# Mutating a minibinder against a DUF2383 domain protein

The target is a DUF2383 domain-containing protein from Lachnoclostridium.

Target sequence: MANEDTICLLKECNAGVKMAVKSFDEVMDRIKSLEMRQKLEESRSKHKEIEEKTESRLKDYGEEEKEPSKMATAMAWMKINVKYATEPTDSEIASLMIDGCNMGIQSISRYFNKYPAAHEEVKKMVDDIVKLEQKLMDELRFYLN

Starting binder: SEEELEALTEQVLGLVGQAATTKAKLAATSSNDEIKEYKRQLRELLAQADVIHARYMKIKYAM

This is the structural model for those sequences.
């Protein structure tokens, strides 16, 4: 039986990676650089793996998934689809994704600290997410101009 | 309050709907005057969403 911290942190990991996958899907077909697109596809795949793992573990605990914040999702849509009009450059997309990675690290880290009694497996998932976001930011900075 | 946060969320969702409609109109037109006006409308909708989001964040993380 999972303790409450484990369940709460697992739900936040799931919501966070779901939002990341949605963001990748909103920009993927707009990226012109094949290399940049491949980087995002690789990151998306790893986020999707974590999404599936968290959903499986929540089902094992008999828990419901938590959807990403409606406000956060709506604002992300506006930034992706409106701020840079209909034809954002690869550099503009890279900038948006780097901002999203930074915000994601902060958000998941606050939840990690809020739920200190969470099971070590879930704490490792947080570490994996943070490393994924750091890796993506590190790769994308080379597309800024 | 939670009710206030939900109302602000619904307001932004309404702006998303309007932006999606305006974006579709922008994609369908070749009129330079219409293109300029639709882009202006999209920027205004984003500006409104930013204001509502800032208020939302202030209320959510107050105290």
């Amino acid at each position: 039986m999972a303790n409450e911290d484990t369940i709460c942190l697992l739900k936040e990991c799931n919501a966070g990676v779901k939002m990341a996958v949605k963001s990748f899907d909103e920009v993927m077909d707009r990226i012109k650089s094949l290399e940049m697109r491949q980087k995002l596809e690789e990151s998306r795949s790893k986020h999707k793996e974590i999404e599936e793992k968290t959903e499986s573990r929540l089902k094992d605990y008999g828990e419901e998934e938590k959807e990403p914040s409606k406000m956060a999702t709506a604002m992300a849509w506006m930034k992706i689809n409106v701020k840079y009009a209909t034809e954002p450059t690869d550099s503009e997309i890279a900038s948006l994704m780097i901002d999203g990675c930074n915000m994601g690290i902060q958000s998941i880290s606050r939840y990690f600290n809020k739920y200190p009694a969470a099971h070590e497996e879930v704490k490792k998932m947080v570490d994996d997410i943070v490393k994924l976001e750091q890796k993506l930011m590190d790769e994308l900075r080379f597309y800024l101009n | 309050s939670e009710e206030e946060l939900e109302a602000l969320t619904e307001q932004v969702l309404g702006l998303v709907g309007q932006a999606a409609t305006t974006k579709a109109k922008l994609a369908a037109t070749s009129s330079n005057d219409e293109i300029k006006e639709y882009k202006r409308q999209l920027r205004e909708l984003l500006a409104q969403a930013d204001v509502i989001h800032a208020r939302y964040m202030k209320i959510k993380y107050a105290m």

All structures and binding effects here are computed predictions, not measurements.

## Step 1: A49V and Y56K

Under A49V and Y56K, predicted affinity falls below that of the starting design, our first reference. In the binder's second helix, A49 rests against target M75 and Y56 against target M71. Valine adds bulk at one methionine, while lysine replaces an aromatic ring with a charged chain at the other. Either could be responsible, and the variant has no reliable pose to inspect. Neither is kept.

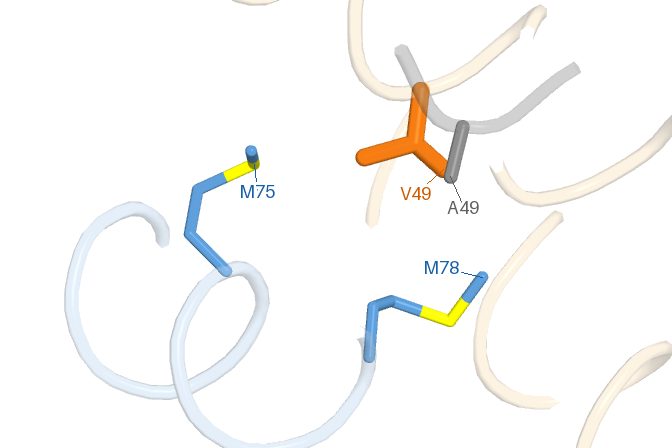
A49V beside target M75 and M78, with the old side chain gray, the new one orange and target residues blue. Only one of the repeated predictions is pictured each time, with dashes for its possible hydrogen bonds; the text follows the consensus of the predictions, so the two can differ.

## Step 2: N32G

The N32G variant's affinity probably stays level with the reference. Position 32, in the second helix, makes no consistent target contact as asparagine or glycine. Binder L46 loses touch with target K83, apparently at little cost. The reference is unchanged.

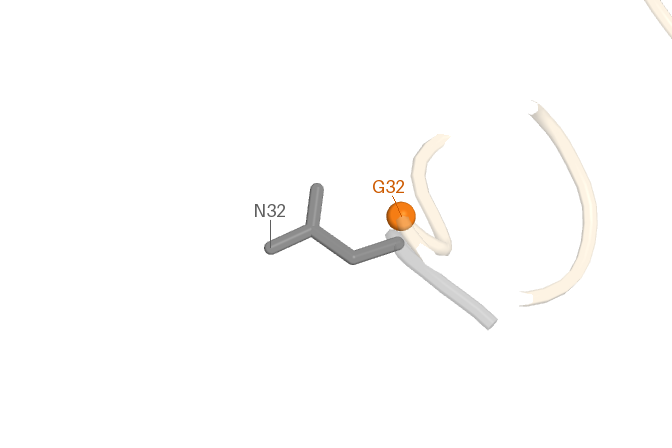
N32G, with no target residue close enough to draw.

## Step 3: L42M and D50S

Swapping in L42M and D50S is expected to leave a weaker binder. Methionine keeps leucine's contact with target V82 and also reaches A85, while position 50 only grazes target M75 as either residue. Binder L26 and L46 also pick up target A85 and K79, respectively. These added contacts do not explain the decline, and the pair is dropped.

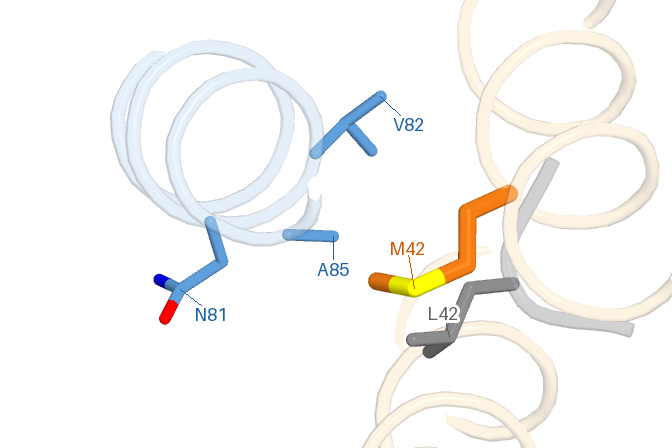
L42M with target N81, V82 and A85.

## Step 4: L13N and L45E

In terms of binding the target, L13N and L45E presumably make the binder inferior to the reference. Position 13, in the first helix, skims target A74 before and after, as position 45 does target M78. Binder K23 gains a hydrogen bond to the backbone of target N81, but polar replacements for these leucines may suit the greasy surroundings poorly. Both are discarded.

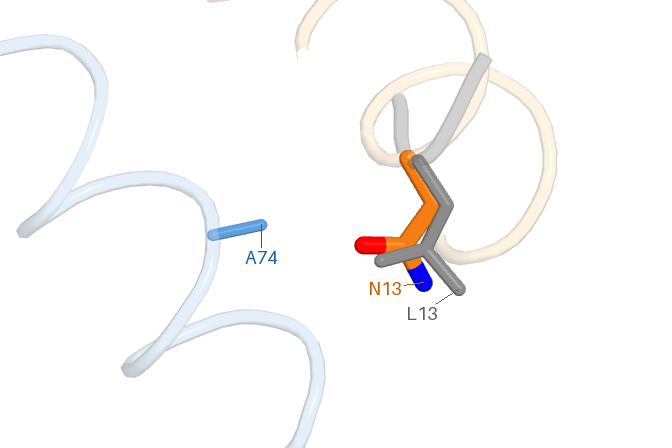
L13N next to target A74.

## Step 5: K23S and L45V

Together, K23S and L45V greatly improve predicted binding. In the first helix, K23 hydrogen-bonds to target N81 but sits near the like charge of target R30. Serine gives up the bond, removes that charge and lightly touches target A85. V45 settles against target M78, which leucine only brushed.

Elsewhere, binder V12 gains target M75, L26 gains A85 and K39 gains T86, while binder A19 loses W77. Less repulsion and a closer fit are both plausible causes, and neither mutation can be credited alone. This variant becomes the reference.

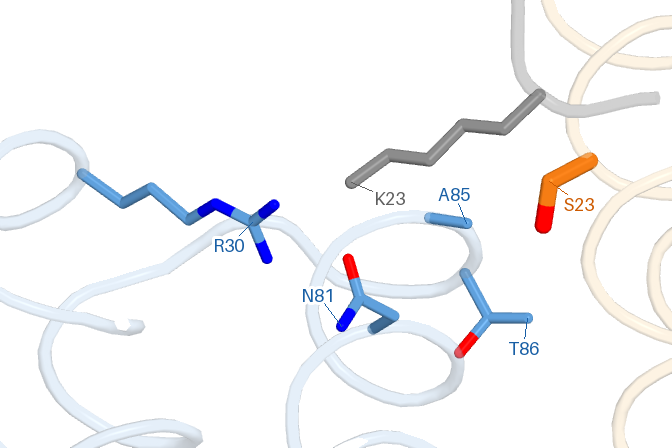
K23S with target R30, N81, A85 and T86.

## Step 6: E10R

Under E10R, the binder's modelled affinity moves downward. Neither residue at this first-helix position holds a contact with the target. The charge reversal might be unfavorable near a lysine-rich target surface, but the contacts offer no explanation. E10 stays.

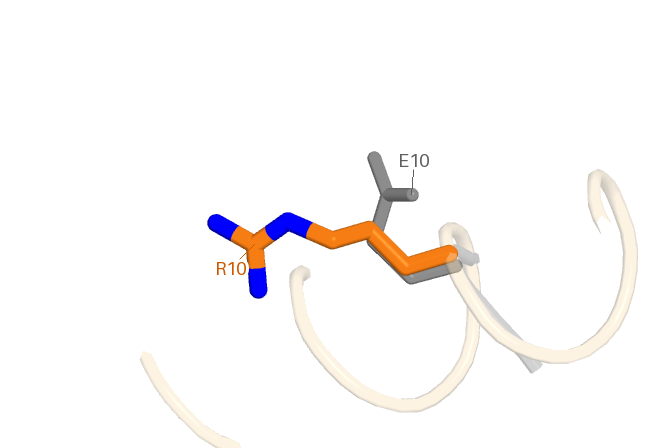
E10R, with no target residue within drawing range.

## Step 7: H53V

The H53V variant's affinity probably sinks far below the reference. The ring of binder H53 lies against target M71 and M75, and with valine the model cannot place the binder confidently. A short, branched side chain may be unable to cover both methionines. Histidine is retained.

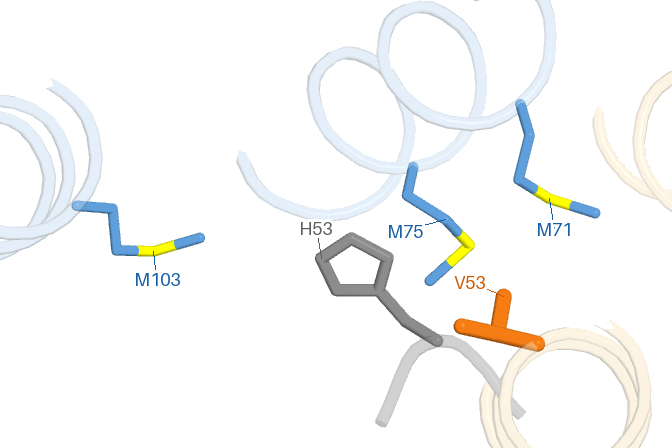
H53V with target M71, M75 and M103.

## Step 8: L13S and Y56I

Swapping in L13S and Y56I is predicted to leave a much weaker binder. Serine loses leucine's faint contact with target A74, although isoleucine still meets target M71 as tyrosine did. Binder T9 also loses target K70, and V12 loses M75. This end of the interface seems to loosen, through either mutation or both, and neither is carried forward.

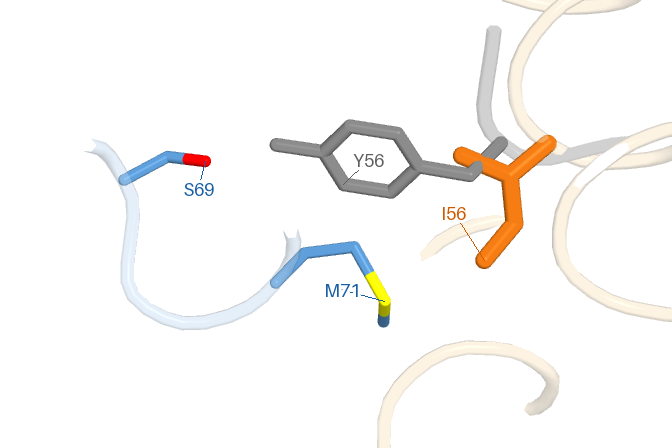
Y56I beside target S69 and M71.

## Step 9: L42V and A49F

For binding the target, L42V and A49F presumably make the binder far inferior to the reference. Binder L42 lies against target V82 and T86, and A49 against M75 and M78. Valine shortens the first side chain, while phenylalanine may overfill the space at the second. No dependable pose emerges to check either idea, and the reference stands.

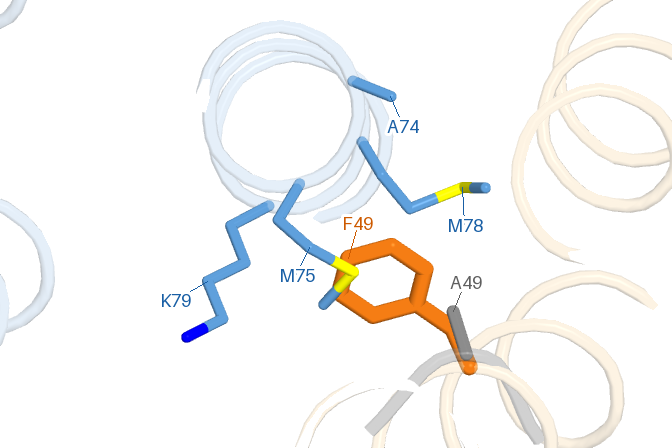
A49F, with the variant laid onto the earlier design's pose, among target A74, M75, M78 and K79.

## Step 10: L42I and Y61K

L42I with Y61K sharply weakens predicted binding. Isoleucine changes the branching of the side chain that meets target V82 and T86. Near the binder's C-terminus, Y61 leans on target R110, where lysine would bring like charges together. The variant's placement is uncertain, so the two effects remain conjecture. Both are set aside.

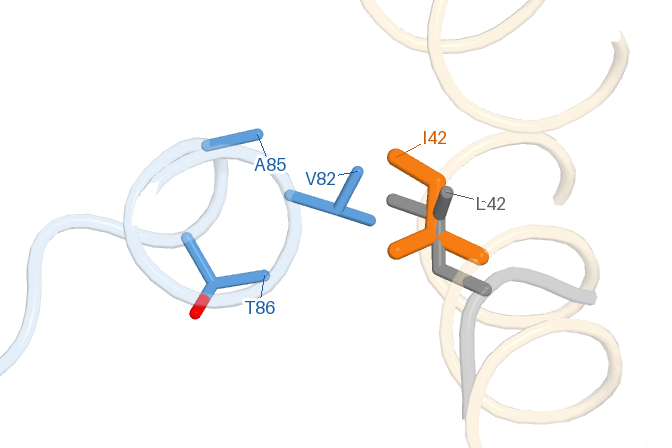
L42I with target V82, A85 and T86.

## Step 11: N32G and R55E

Under N32G and R55E, predicted affinity moves upward. Neither second-helix position has a lasting target contact before or after, so contacts do not account for the gain. N32G alone was neutral in step 2, which hints at R55E, perhaps acting through overall charge. That comparison used an earlier reference, however, and R55E is never tested alone. Both enter the new reference.

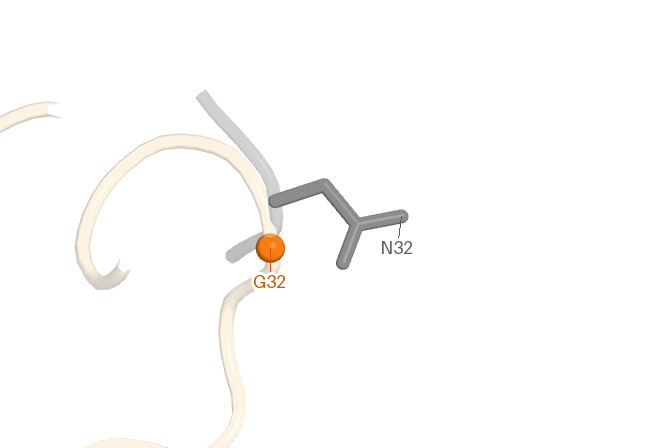
N32G, with no target residue near enough to show.

## Step 12: A19S

The A19S variant's affinity probably drops well below the reference, by a large margin. Binder A19, in the first helix, sets its methyl group against target M78. With serine, the model finds no convincing bound arrangement. The added hydroxyl may be costly to bury against a methionine, and alanine stays.

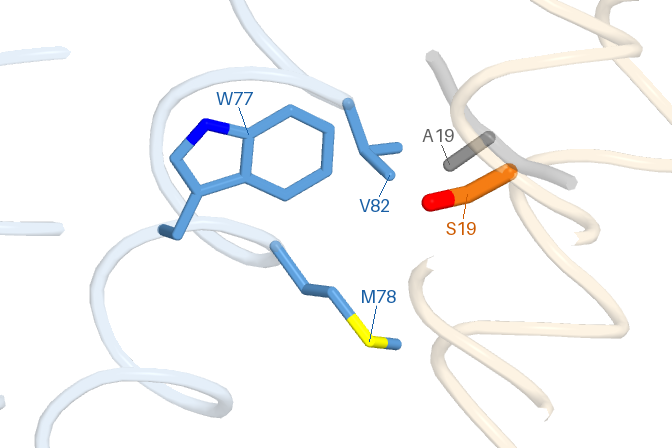
A19S with target W77, M78 and V82.

## Step 13: A24E and D50E

Swapping in A24E and D50E is expected to leave a far weaker binder. Position 24 stays clear of the target, and position 50 just brushes target M75 and K79 as either acid. Farther along, binder Y61 loses a hydrogen bond to target R110. That loss may contribute, but the local contacts do not explain so large a drop. Neither mutation is kept.

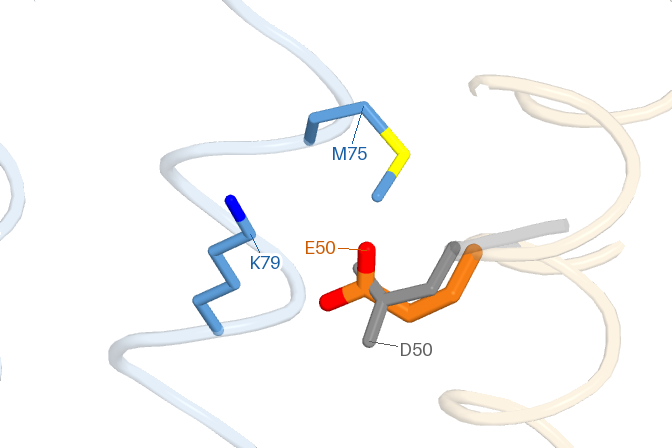
D50E near target M75 and K79.

## Step 14: A19T and A49E

In terms of binding, A19T and A49E presumably leave the binder far behind the reference. Both alanines touch target M78, and A49 also touches M75. The variant cannot be positioned with confidence. Larger, polar side chains probably fit badly against these methionines, in keeping with A19S, though this pair cannot apportion the loss. Both alanines remain.

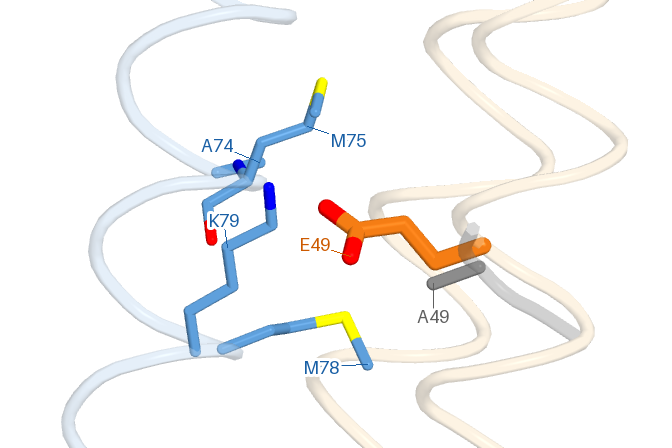
A49E with target A74, M75, M78 and K79.

## Step 15: Y56L

Y56L greatly weakens modelled binding. The tyrosine lies against target M71, and the leucine variant yields no trustworthy pose. This single mutation suggests that hydrophobic character is not enough here. Aromatic rings often pair well with methionine sulfur, which would also fit the losses in the variants carrying Y56K and Y56I. Tyrosine stays.

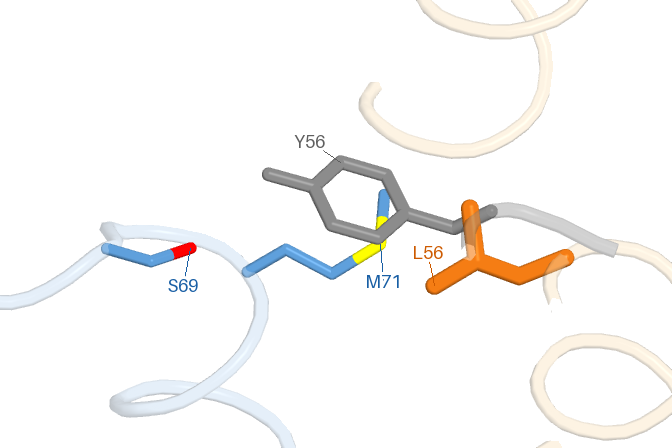
Y56L beside target S69 and M71.

## Step 16: D50F

Under D50F, predicted affinity falls steeply. Binder D50 only skims target M75 and K79, yet phenylalanine leaves the binding mode unresolved. The short acid may suit the edge of the interface near that lysine. Variants with serine or glutamate also fared worse, each alongside another mutation, so both length and charge could matter. D50 is retained.

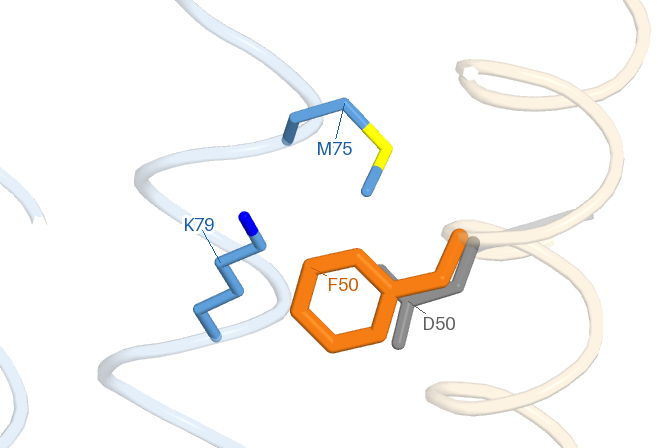
D50F, with the variant laid onto the earlier design's pose, near target M75 and K79.

## Step 17: L46Y

The L46Y variant's affinity probably sinks far below the reference. In the middle of the second helix, leucine and tyrosine both contact target M78, K79, V82 and K83. Elsewhere, binder A19 gains target W77, but V12 loses M75, L26 loses A85 and K39 loses T86, reversing changes seen in step 5. The larger ring may shift how the whole binder sits. Leucine stays.

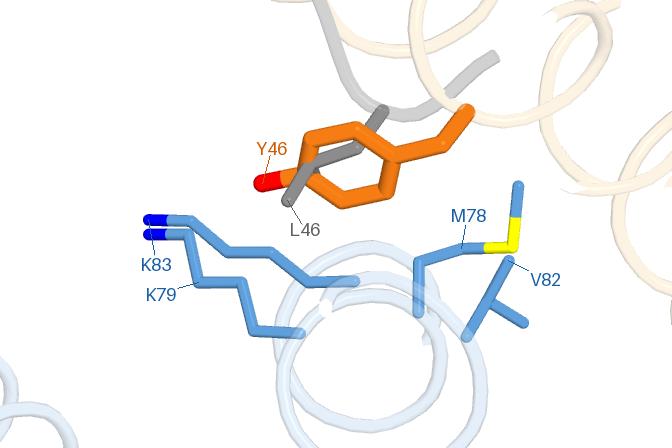
L46Y with target M78, K79, V82 and K83.

## Step 18: S23I

Swapping in S23I is predicted to leave a stronger binder. Serine barely reaches target A85, whereas isoleucine nestles against both A85 and N81, although binder A19 loses its contact with target M78. Isoleucine appears to fill the space without restoring the original lysine's charge near target R30. The mutation is kept.

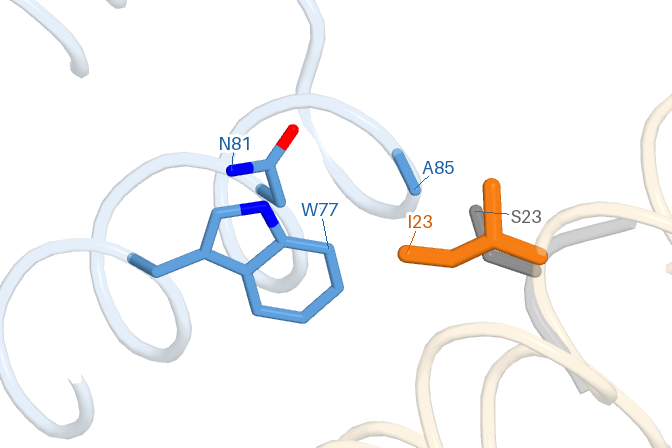
S23I with target W77, N81 and A85.

## The final design

The best design carries K23I, N32G, L45V and R55E relative to the start. It is predicted to bind far better, with a confidently modelled interface.

Final binder: SEEELEALTEQVLGLVGQAATTIAKLAATSSGDEIKEYKRQLREVLAQADVIHAEYMKIKYAM

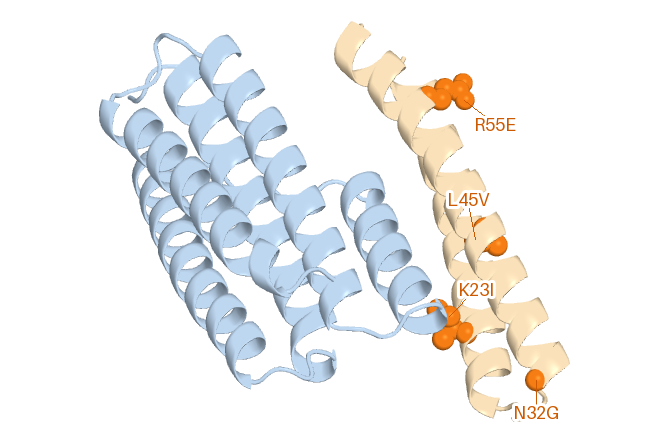
The final complex, with the target pale blue, the binder pale orange and side chains that differ from the start as orange spheres.

## What this target wants from a binder

The predictions favor close, mostly nonpolar packing along the target's methionine-rich helical face. Binder H53 and Y56 cover target M71, with H53 also on M75, and both positions appear to need their rings. V45, L46 and A49 gather around target M78, while L42 meets V82 and T86. Leucine is favored over tyrosine at 46. Keeping L42 and the small A49 looks prudent, though both were changed only in pairs.

From the first helix, T9, V12, V16 and A20 cover target K70, M71, A74, M75, W77 and M78, but were never varied. Position 23 favors an uncharged, hydrophobic side chain against target N81 and A85. At the margins, binder L26 meets target A85, K39 and R43 meet T86, and Y61 meets R110.

The predictions argue against polar side chains at 19, aliphatic replacements at 53 and 56, and bulky aromatics at 46 and 50. They also suggest caution with added positive charge, notably at 10 and 23. Residues with little or no target contact still deserve attention, since the modelled binding favors keeping E10 and D50 and adopting G32 together with E55.